The starting design was a 66-residue minibinder against a carboxypeptidase regulatory-like domain-containing protein from a Planctomycetaceae bacterium. It sat with a long loop across the target's strands and its second and third helices against the surrounding loops.

Target sequence: MANSKTRYCSHTGLALAALAMLFAQGCHKSEVQLGAVQGEVTLDGQPLADATVRFIPTAGGRTAFGRTDTKGHYKMLYSASASGALVGSMRVEITTGDPDAPTPTEKVPAKYNVSSELTAEVGSKSNVLDFPLTSK

Starting binder: MTVEEVKRIYKNPKAKEILREHFPGYPPGASYYISDEELMEYFEEFVEYLREKGYPEEAEELLSLQ

Predicted complex (target, then binder):
Amino acid sequence: MANSKTRYCSHTGLALAALAMLFAQGCHKSEVQLGAVQGEVTLDGQPLADATVRFIPTAGGRTAFGRTDTKGHYKMLYSASASGALVGSMRVEITTGDPDAPTPTEKVPAKYNVSSELTAEVGSKSNVLDFPLTSK
Amino acid sequence: MTVEEVKRIYKNPKAKEILREHFPGYPPGASYYISDEELMEYFEEFVEYLREKGYPEEAEELLSLQ
């Protein structure tokens, strides 16, 4: 595209506009590196269903989410269309309930959510990361 | 669209229904747990996802819930 939007009334950036066109035409691999993540969450040895698992990259970047099923199993999702989490070190937070509910109910102690002490390391291949939590 | 409008949308029961059907790993009340920038990114990607997967009416409904 010649930059026909005319946002650039000055022509001093003509070389930059051509470079921008090249970026728009370039087909490259995804700029993010994701590792697949799944696992099990238990509370006091029992499967913790309908829990939200958050992987927060300590080096920065997008948080990934997972939600446990009735057997306490989860898979991390990076977006609606991409599964996994960024490769790297993670702070992990686990919560239950809906904070928008009139009387929110959280079953998980603060040391696993708002004051989380949980960590994980996501590698570039498949990762199985289990979280055996205790209510105390 | 502003982050405050997106936050109101996510609190709407219909929006929660659409999210649970199409993006079940997405947490209820995400605005309490992630940055405004991440929230906007997730919302925009989800709207695009709905359109691409053949649910444009749900995408437009979601945008209308403010």
């Amino acid at each position: 595209m010649a930059n026909s939007k005319t946002r650039y009334c000055s022509h001093t950036g003509l070389a930059l506009a051509a470079l921008a066109m090249l970026f728009a035409q370039g087909c490259h691999k995804s700029e993010v590196q994701l590792g697949a993540v799944q696992g099990e969450v238990t509370l006091d040895g029992q499967p913790l269903a309908d829990a939200t698992v958050r992987f927060i990259p300590t080096a920065g970047g997008r948080t990934a989410f997972g939600r446990t099923d009735t057997k306490g199993h989860y898979k991390m999702l990076y977006s609606a269309s991409a599964s996994g989490a960024l490769v790297g070190s993670m702070r992990v937070e686990i919560t239950t309930g809906d904070p928008d509910a009139p009387t929110p109910t959280e079953k998980v102690p603060a040391k696993y959510n708002v004051s989380s002490e949980l960590t994980a390391e996501v590698g570039s291949k498949s990762n199985v990361l289990d979280f055996p939590l205790t209510s105390k | 669209m502003t982050v405050e409008e997106v936050k109101r949308i996510y609190k709407n029961p219909k929006a929660k229904e659409i999210l649970r059907e199409h993006f079940p790993g997405y947490p209820p009340g995400a605005s309490y747990y992630i940055s405004d920038e991440e929230l906007m990114e997730y919302f925009e990607e989800f709207v695009e996802y709905l359109r691409e997967k053949g649910y444009p009416e749900e995408a437009e409904e979601l945008l209308s819930l403010q």

In the binder's loop, P27 and I34 lay against target F65, while Y32 and Y33 reached target P99. From helix 2, K16 formed salt bridges with target D98 and D100. On helix 3, E41 and E45 paired with target R62, E38 hydrogen-bonded to target T63, and Y42 bonded to the target backbone at T63 and Y78. All structures here were predicted, and every verdict on binding was computed from them, not measured.

The F23I/E45R mutant was a poorer predicted binder than the starting design. In the parent, F23 rested on target L77, S79 and A80, and E45 paired with target R62. The mutant could not be placed reliably. Putting an arginine opposite R62 plausibly turned attraction into repulsion, although losing the aromatic ring may also have mattered.

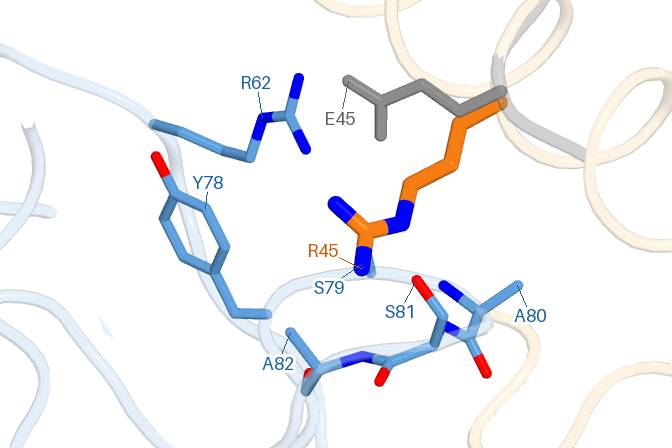
E45R laid onto the parent's pose near target R62 and Y78 to A82, with the old side chain gray, the new one orange and target residues blue. Dashes in these pictures mark polar contacts in a single prediction; the text goes by what most predictions agree on, which may be fewer bonds.

Y33A/E38R was predicted to diminish binding. Alanine removed the loop ring that had lain against target R54, T95 and P99, and arginine replaced the glutamate bonded to target T63. No dependable pose emerged, and either substitution could have been responsible.

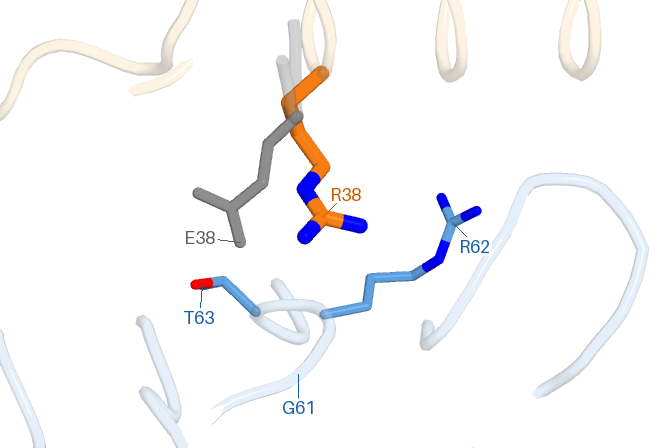
E38R beside target G61, R62 and T63.

I34V/E38S was predicted to be harmless but brought no gain, so the parent was kept. The smaller V34 only grazed target R54 and T63, and S38 lost the glutamate's bonds to T63. Binder Y32 picked up contacts with target T52 and R54, which may have offset those losses.

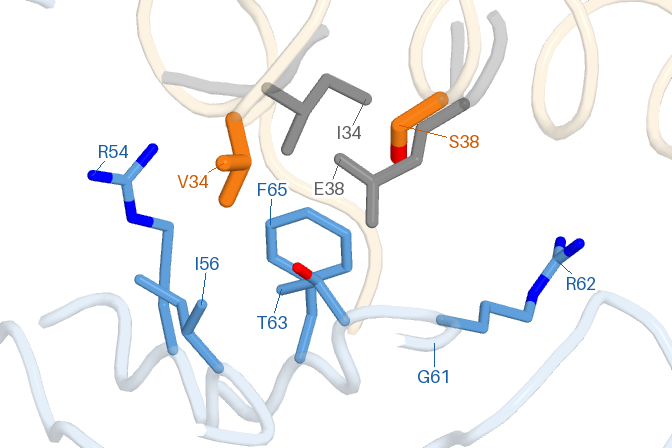
I34V/E38S among target R54, I56, R62, T63 and F65.

With P24A/E38K, the modelled interaction became much weaker. The backbone of binder P24 had bonded to target R67, and the mutant had no trustworthy placement. Alanine may have loosened the loop, while lysine, like arginine before it, would bring positive charge near target R62.

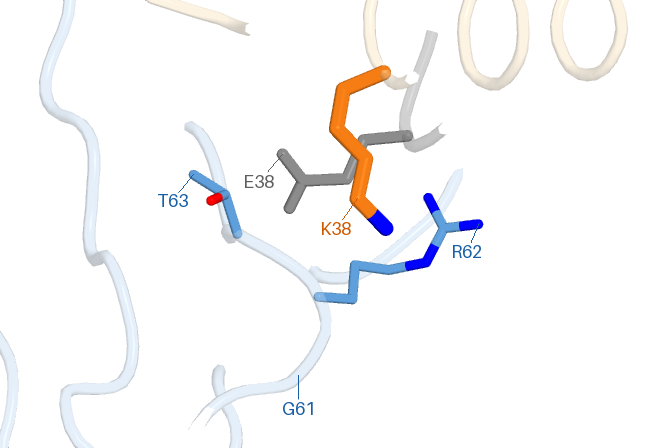
E38K next to target G61, R62 and T63.

G25H/E38S left predicted binding about the same and was not adopted. Where the loop glycine had hardly met the target, H25 made a backbone-to-backbone hydrogen bond with target R67 and leaned on target K75. S38 again had no lasting partner. Both serine mutants suggested that the bonds made by E38 could be spared, at least when other contacts formed.

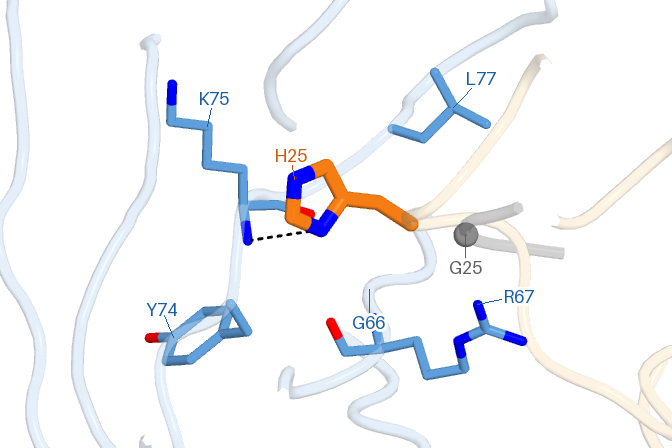
G25H with target G66, R67, K75 and L77.

I34P was predicted to boost binding, and this mutant became the parent. Isoleucine had touched target T63 and F65, whereas proline touched T63 and I56. Further along the loop, binder Y26 settled against target F65 and L77 and bonded to the backbone of S79. Proline restricts the backbone, so the benefit may have come from shaping the loop as well as from local packing.

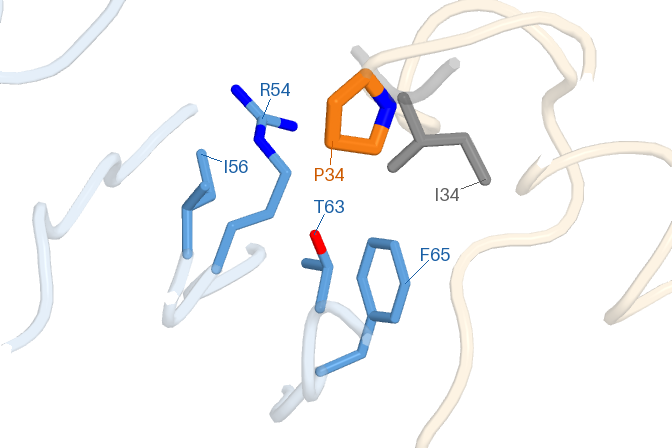
I34P among target R54, I56, T63 and F65.

F23A was expected to be a weaker binder than this new parent. The loop phenylalanine had by now only brushed target A80, and alanine merely brushed target L77, so direct contacts explained little. The effect may have been indirect, since binder Y26 lost its hold on target F65 and S79.

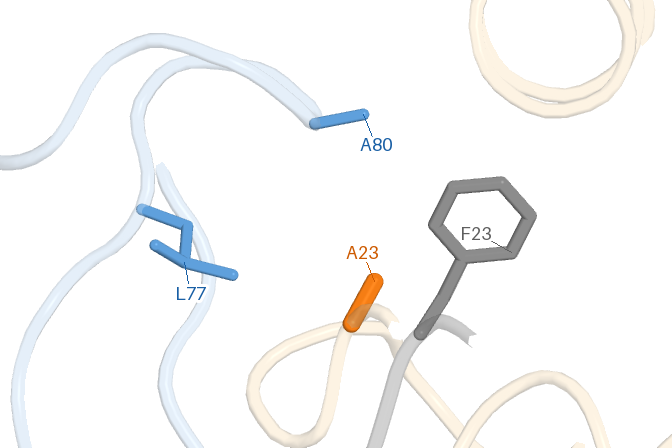
F23A near target L77 and A80.

Y26Q/K53N gave a better predicted binder, and both substitutions were carried forward. Q26 kept the backbone bond to target R67 but gave up the tyrosine's contacts with target F65, L77 and S79. Meanwhile binder R20 gained a salt bridge to target D50 and packing against R67, and binder F23 returned to target A80. Position 53, also in a loop, had no steady contact before or after. That made Y26Q the likelier cause, but neither was tested alone.

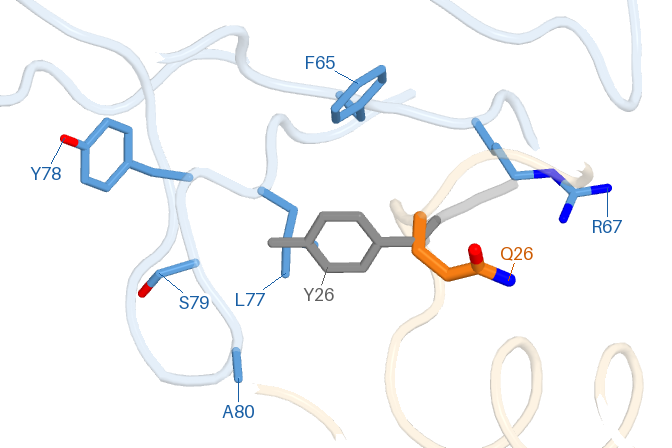
Y26Q with target F65, R67, L77 and S79.

P27E/E38R was predicted to be very harmful. In the parent, P27 lay on target F65 and E38 bonded to target T63; the mutant had no reliable pose. A carboxylate is a poor replacement for proline against an aromatic ring, and position 38 again carried a positive charge, so both substitutions were suspect.

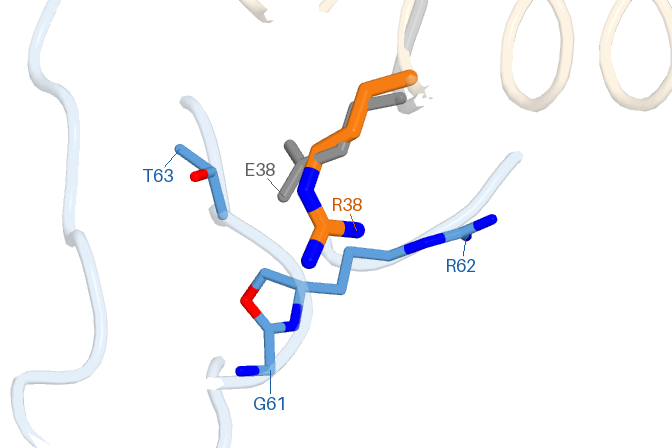
E38R laid onto the parent's pose beside target G61, R62 and T63.

For F23A/P28L, the modelled interaction was far weaker. A23 no longer reached target A80. In the same loop, P28 had touched target R67 and P99, and leucine kept only R67. Helix 3 also lost contacts with target L77 and A80.

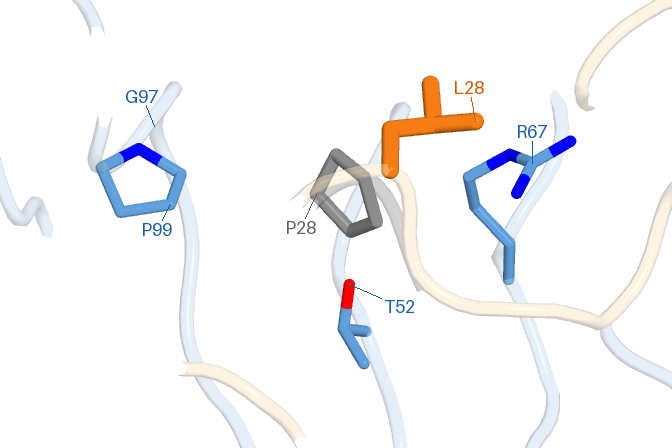
P28L in the double mutant, with target T52, R67, G97 and P99.

P28L alone was also a much poorer predicted binder, so the damage did not require F23A. Leucine again left target P99, while binder R20 lost target D50 and R67. Losing the loop's contact with P99 at this point was a plausible cause, perhaps together with losing proline's rigidity.

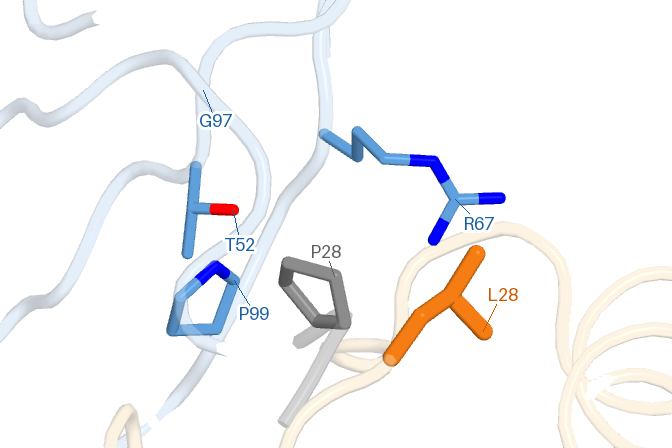
P28L alone, with target T52, R67, G97 and P99.

Y33F was predicted to diminish binding sharply. Either ring lay against target F65, and the deleted hydroxyl had made no hydrogen bond to the target, so the local contacts did not explain the drop. Elsewhere, binder R20, E45 and F46 lost contacts with target R67, A80 and L77, respectively, hinting at a wider effect on how the binder sat.

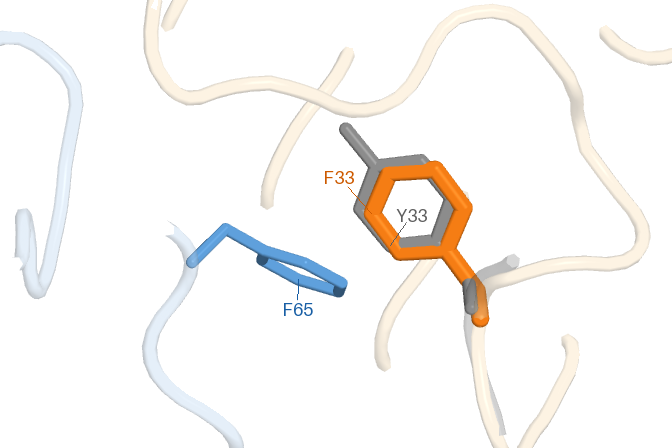
Y33F against target F65.

Y10W/Y33F was expected to be a far weaker binder. Y10, on helix 1, had only skimmed target D100, and the mutant could not be positioned with confidence. Since Y33F had been costly alone, the tryptophan evidently failed to rescue it, and its own effect remained unknown.

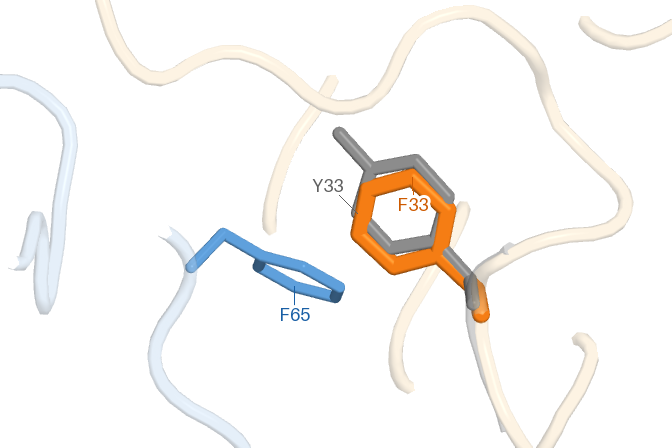
Y33F in the double mutant, laid onto the parent's pose by target F65.

P28E/S31F made little difference to predicted binding, and the parent stayed. E28 lost target P99 and scarcely reached R67, but F31 rested on P99, which the serine had only grazed. Binder Q26 also gained target L77 and S79. Proline at 28 was therefore replaceable, possibly because a neighbour took over the P99 contact.

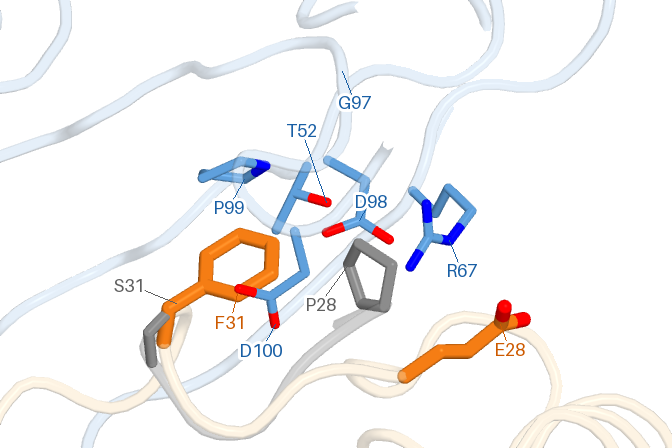
P28E/S31F with target R67 and G97 to D100.

P28L/G29S was predicted to be helpful and became the parent. L28 still packed only against target R67. However, where glycine had hardly engaged the target, S29 lay against target P99 and hydrogen-bonded to D100. Binder Q26 also reached target L77 and the backbone of S79. Comparison with P28L alone credited the recovery to G29S and fitted the idea that this stretch needs a hold on P99. Whether leucine added anything beside the serine was not tested.

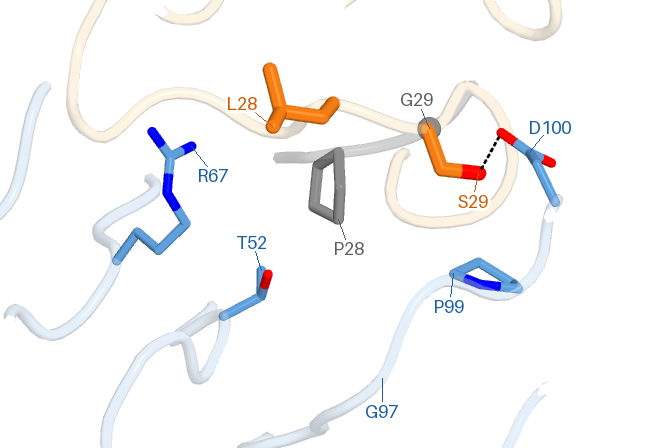
P28L/G29S with target R67, G97, P99 and D100.

R20Q/S29N made the modelled interaction much weaker. Glutamine removed a positive charge on helix 2 close to target R67, and N29 kept target P99 and D100 while adding a bond to D98. Both changes looked favourable locally and did not account for the result. The cost may have lain elsewhere, as binder K16 lost its packing against target D100 and binder Q26 its bond to target S79.

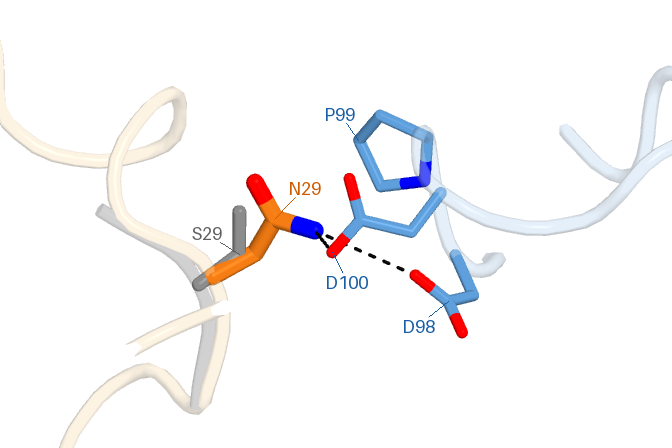
S29N beside target D98, P99 and D100.

Y32S/Y42F was a far poorer predicted binder. In the loop, S32 retained the backbone bond to target R54 but lost the tyrosine's packing against target T52 and P99 and its bond to G97. On helix 3, F42 still lay against target R62 and F65, but without a hydroxyl it no longer bonded to R62 or the backbone of T63 and Y78. Each tyrosine had combined packing with polar anchoring, and their shares of the loss could not be separated.

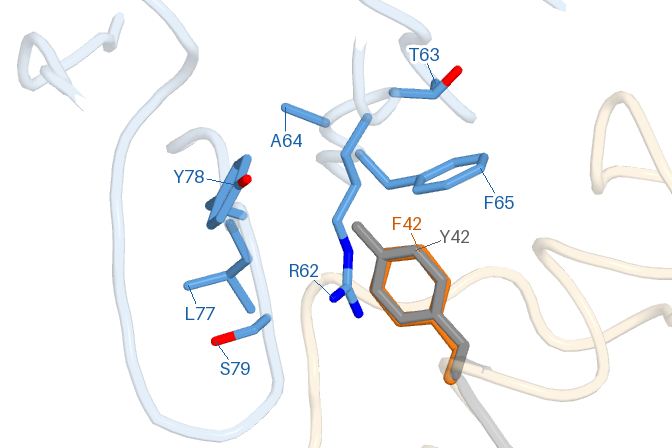
Y42F among target R62, T63, F65 and Y78.

Y33W/E45R was predicted to be strongly harmful. The larger W33 reached target A80 as well as F65, while R45 lost the glutamate's salt bridge to target R62. The binder shifted, with its E38 now pairing with R62 and its Y32 losing the backbone bond to target R54. Charge reversal, extra bulk or both may have displaced it.

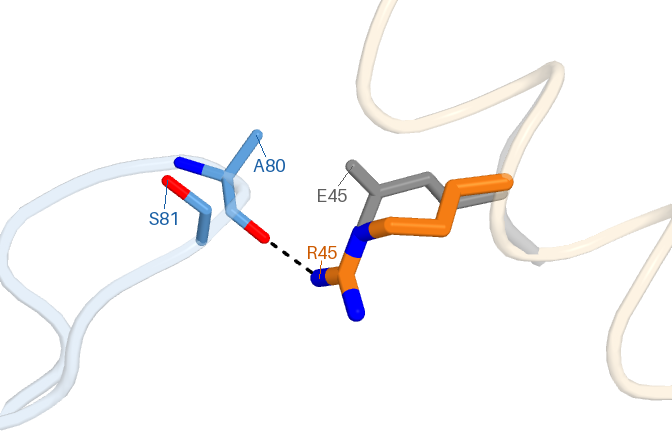
E45R near target A80 and S81, with the parent laid onto the mutant's pose.

S31D was expected to be a weaker binder. The loop serine had lightly touched target R54 and P99. Aspartate packed against P99 but brought its negative charge close to target D100, and repulsion probably outweighed the added contact.

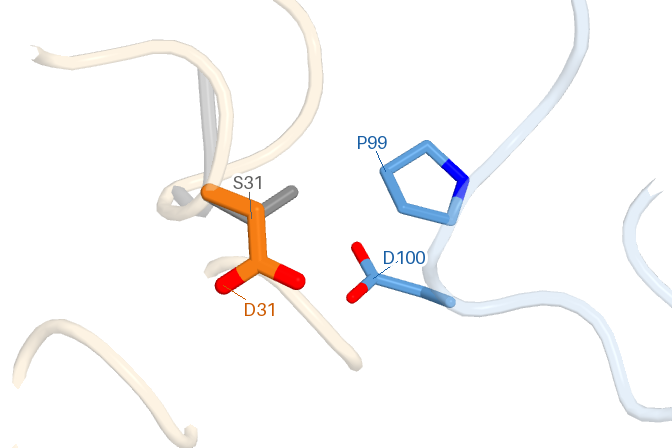
S31D beside target P99 and D100.

The best design overall was Y26Q/P28L/G29S/I34P/K53N, a far better predicted binder than the starting design, with a confidently modelled interface.

Final binder: MTVEEVKRIYKNPKAKEILREHFPGQPLSASYYPSDEELMEYFEEFVEYLRENGYPEEAEELLSLQ

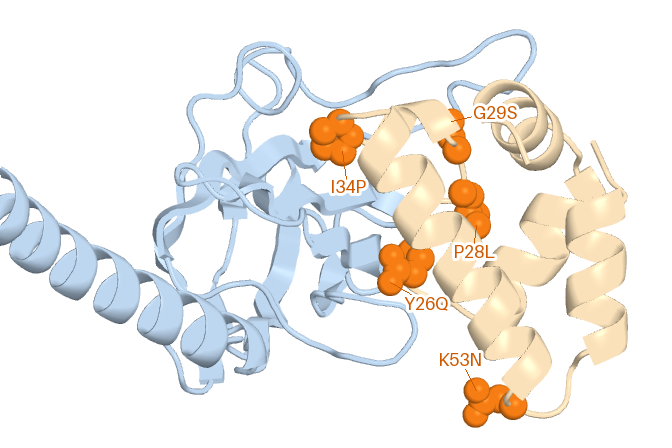
The final complex, with the target pale blue, the binder pale orange and side chains that differ from the start as orange spheres.

For this target, the predictions favoured a loop fitted closely to the strands, with proline at binder position 34 against target I56 and T63, and binder P27 and Y33 on target F65. Position 33 preferred tyrosine to phenylalanine, and position 23 phenylalanine to alanine. Glutamine at 26 was compatible with the patch at target R67, L77 and S79. Target P99 appeared to need a partner within binder positions 28 to 31, best supplied by a serine at 29 that also bonded to target D100. The favoured designs also kept tyrosines at 32 and 42 for packing and hydrogen bonds, and glutamate at 45 opposite target R62, although these were changed only in double mutants. Binder K16 paired with target D98 and D100 but was never varied. The predictions argued against leucine at 28 without serine at 29, against aspartate at 31 beside target D100, and, from paired substitutions only, against positive charge at 38 or 45 near target R62.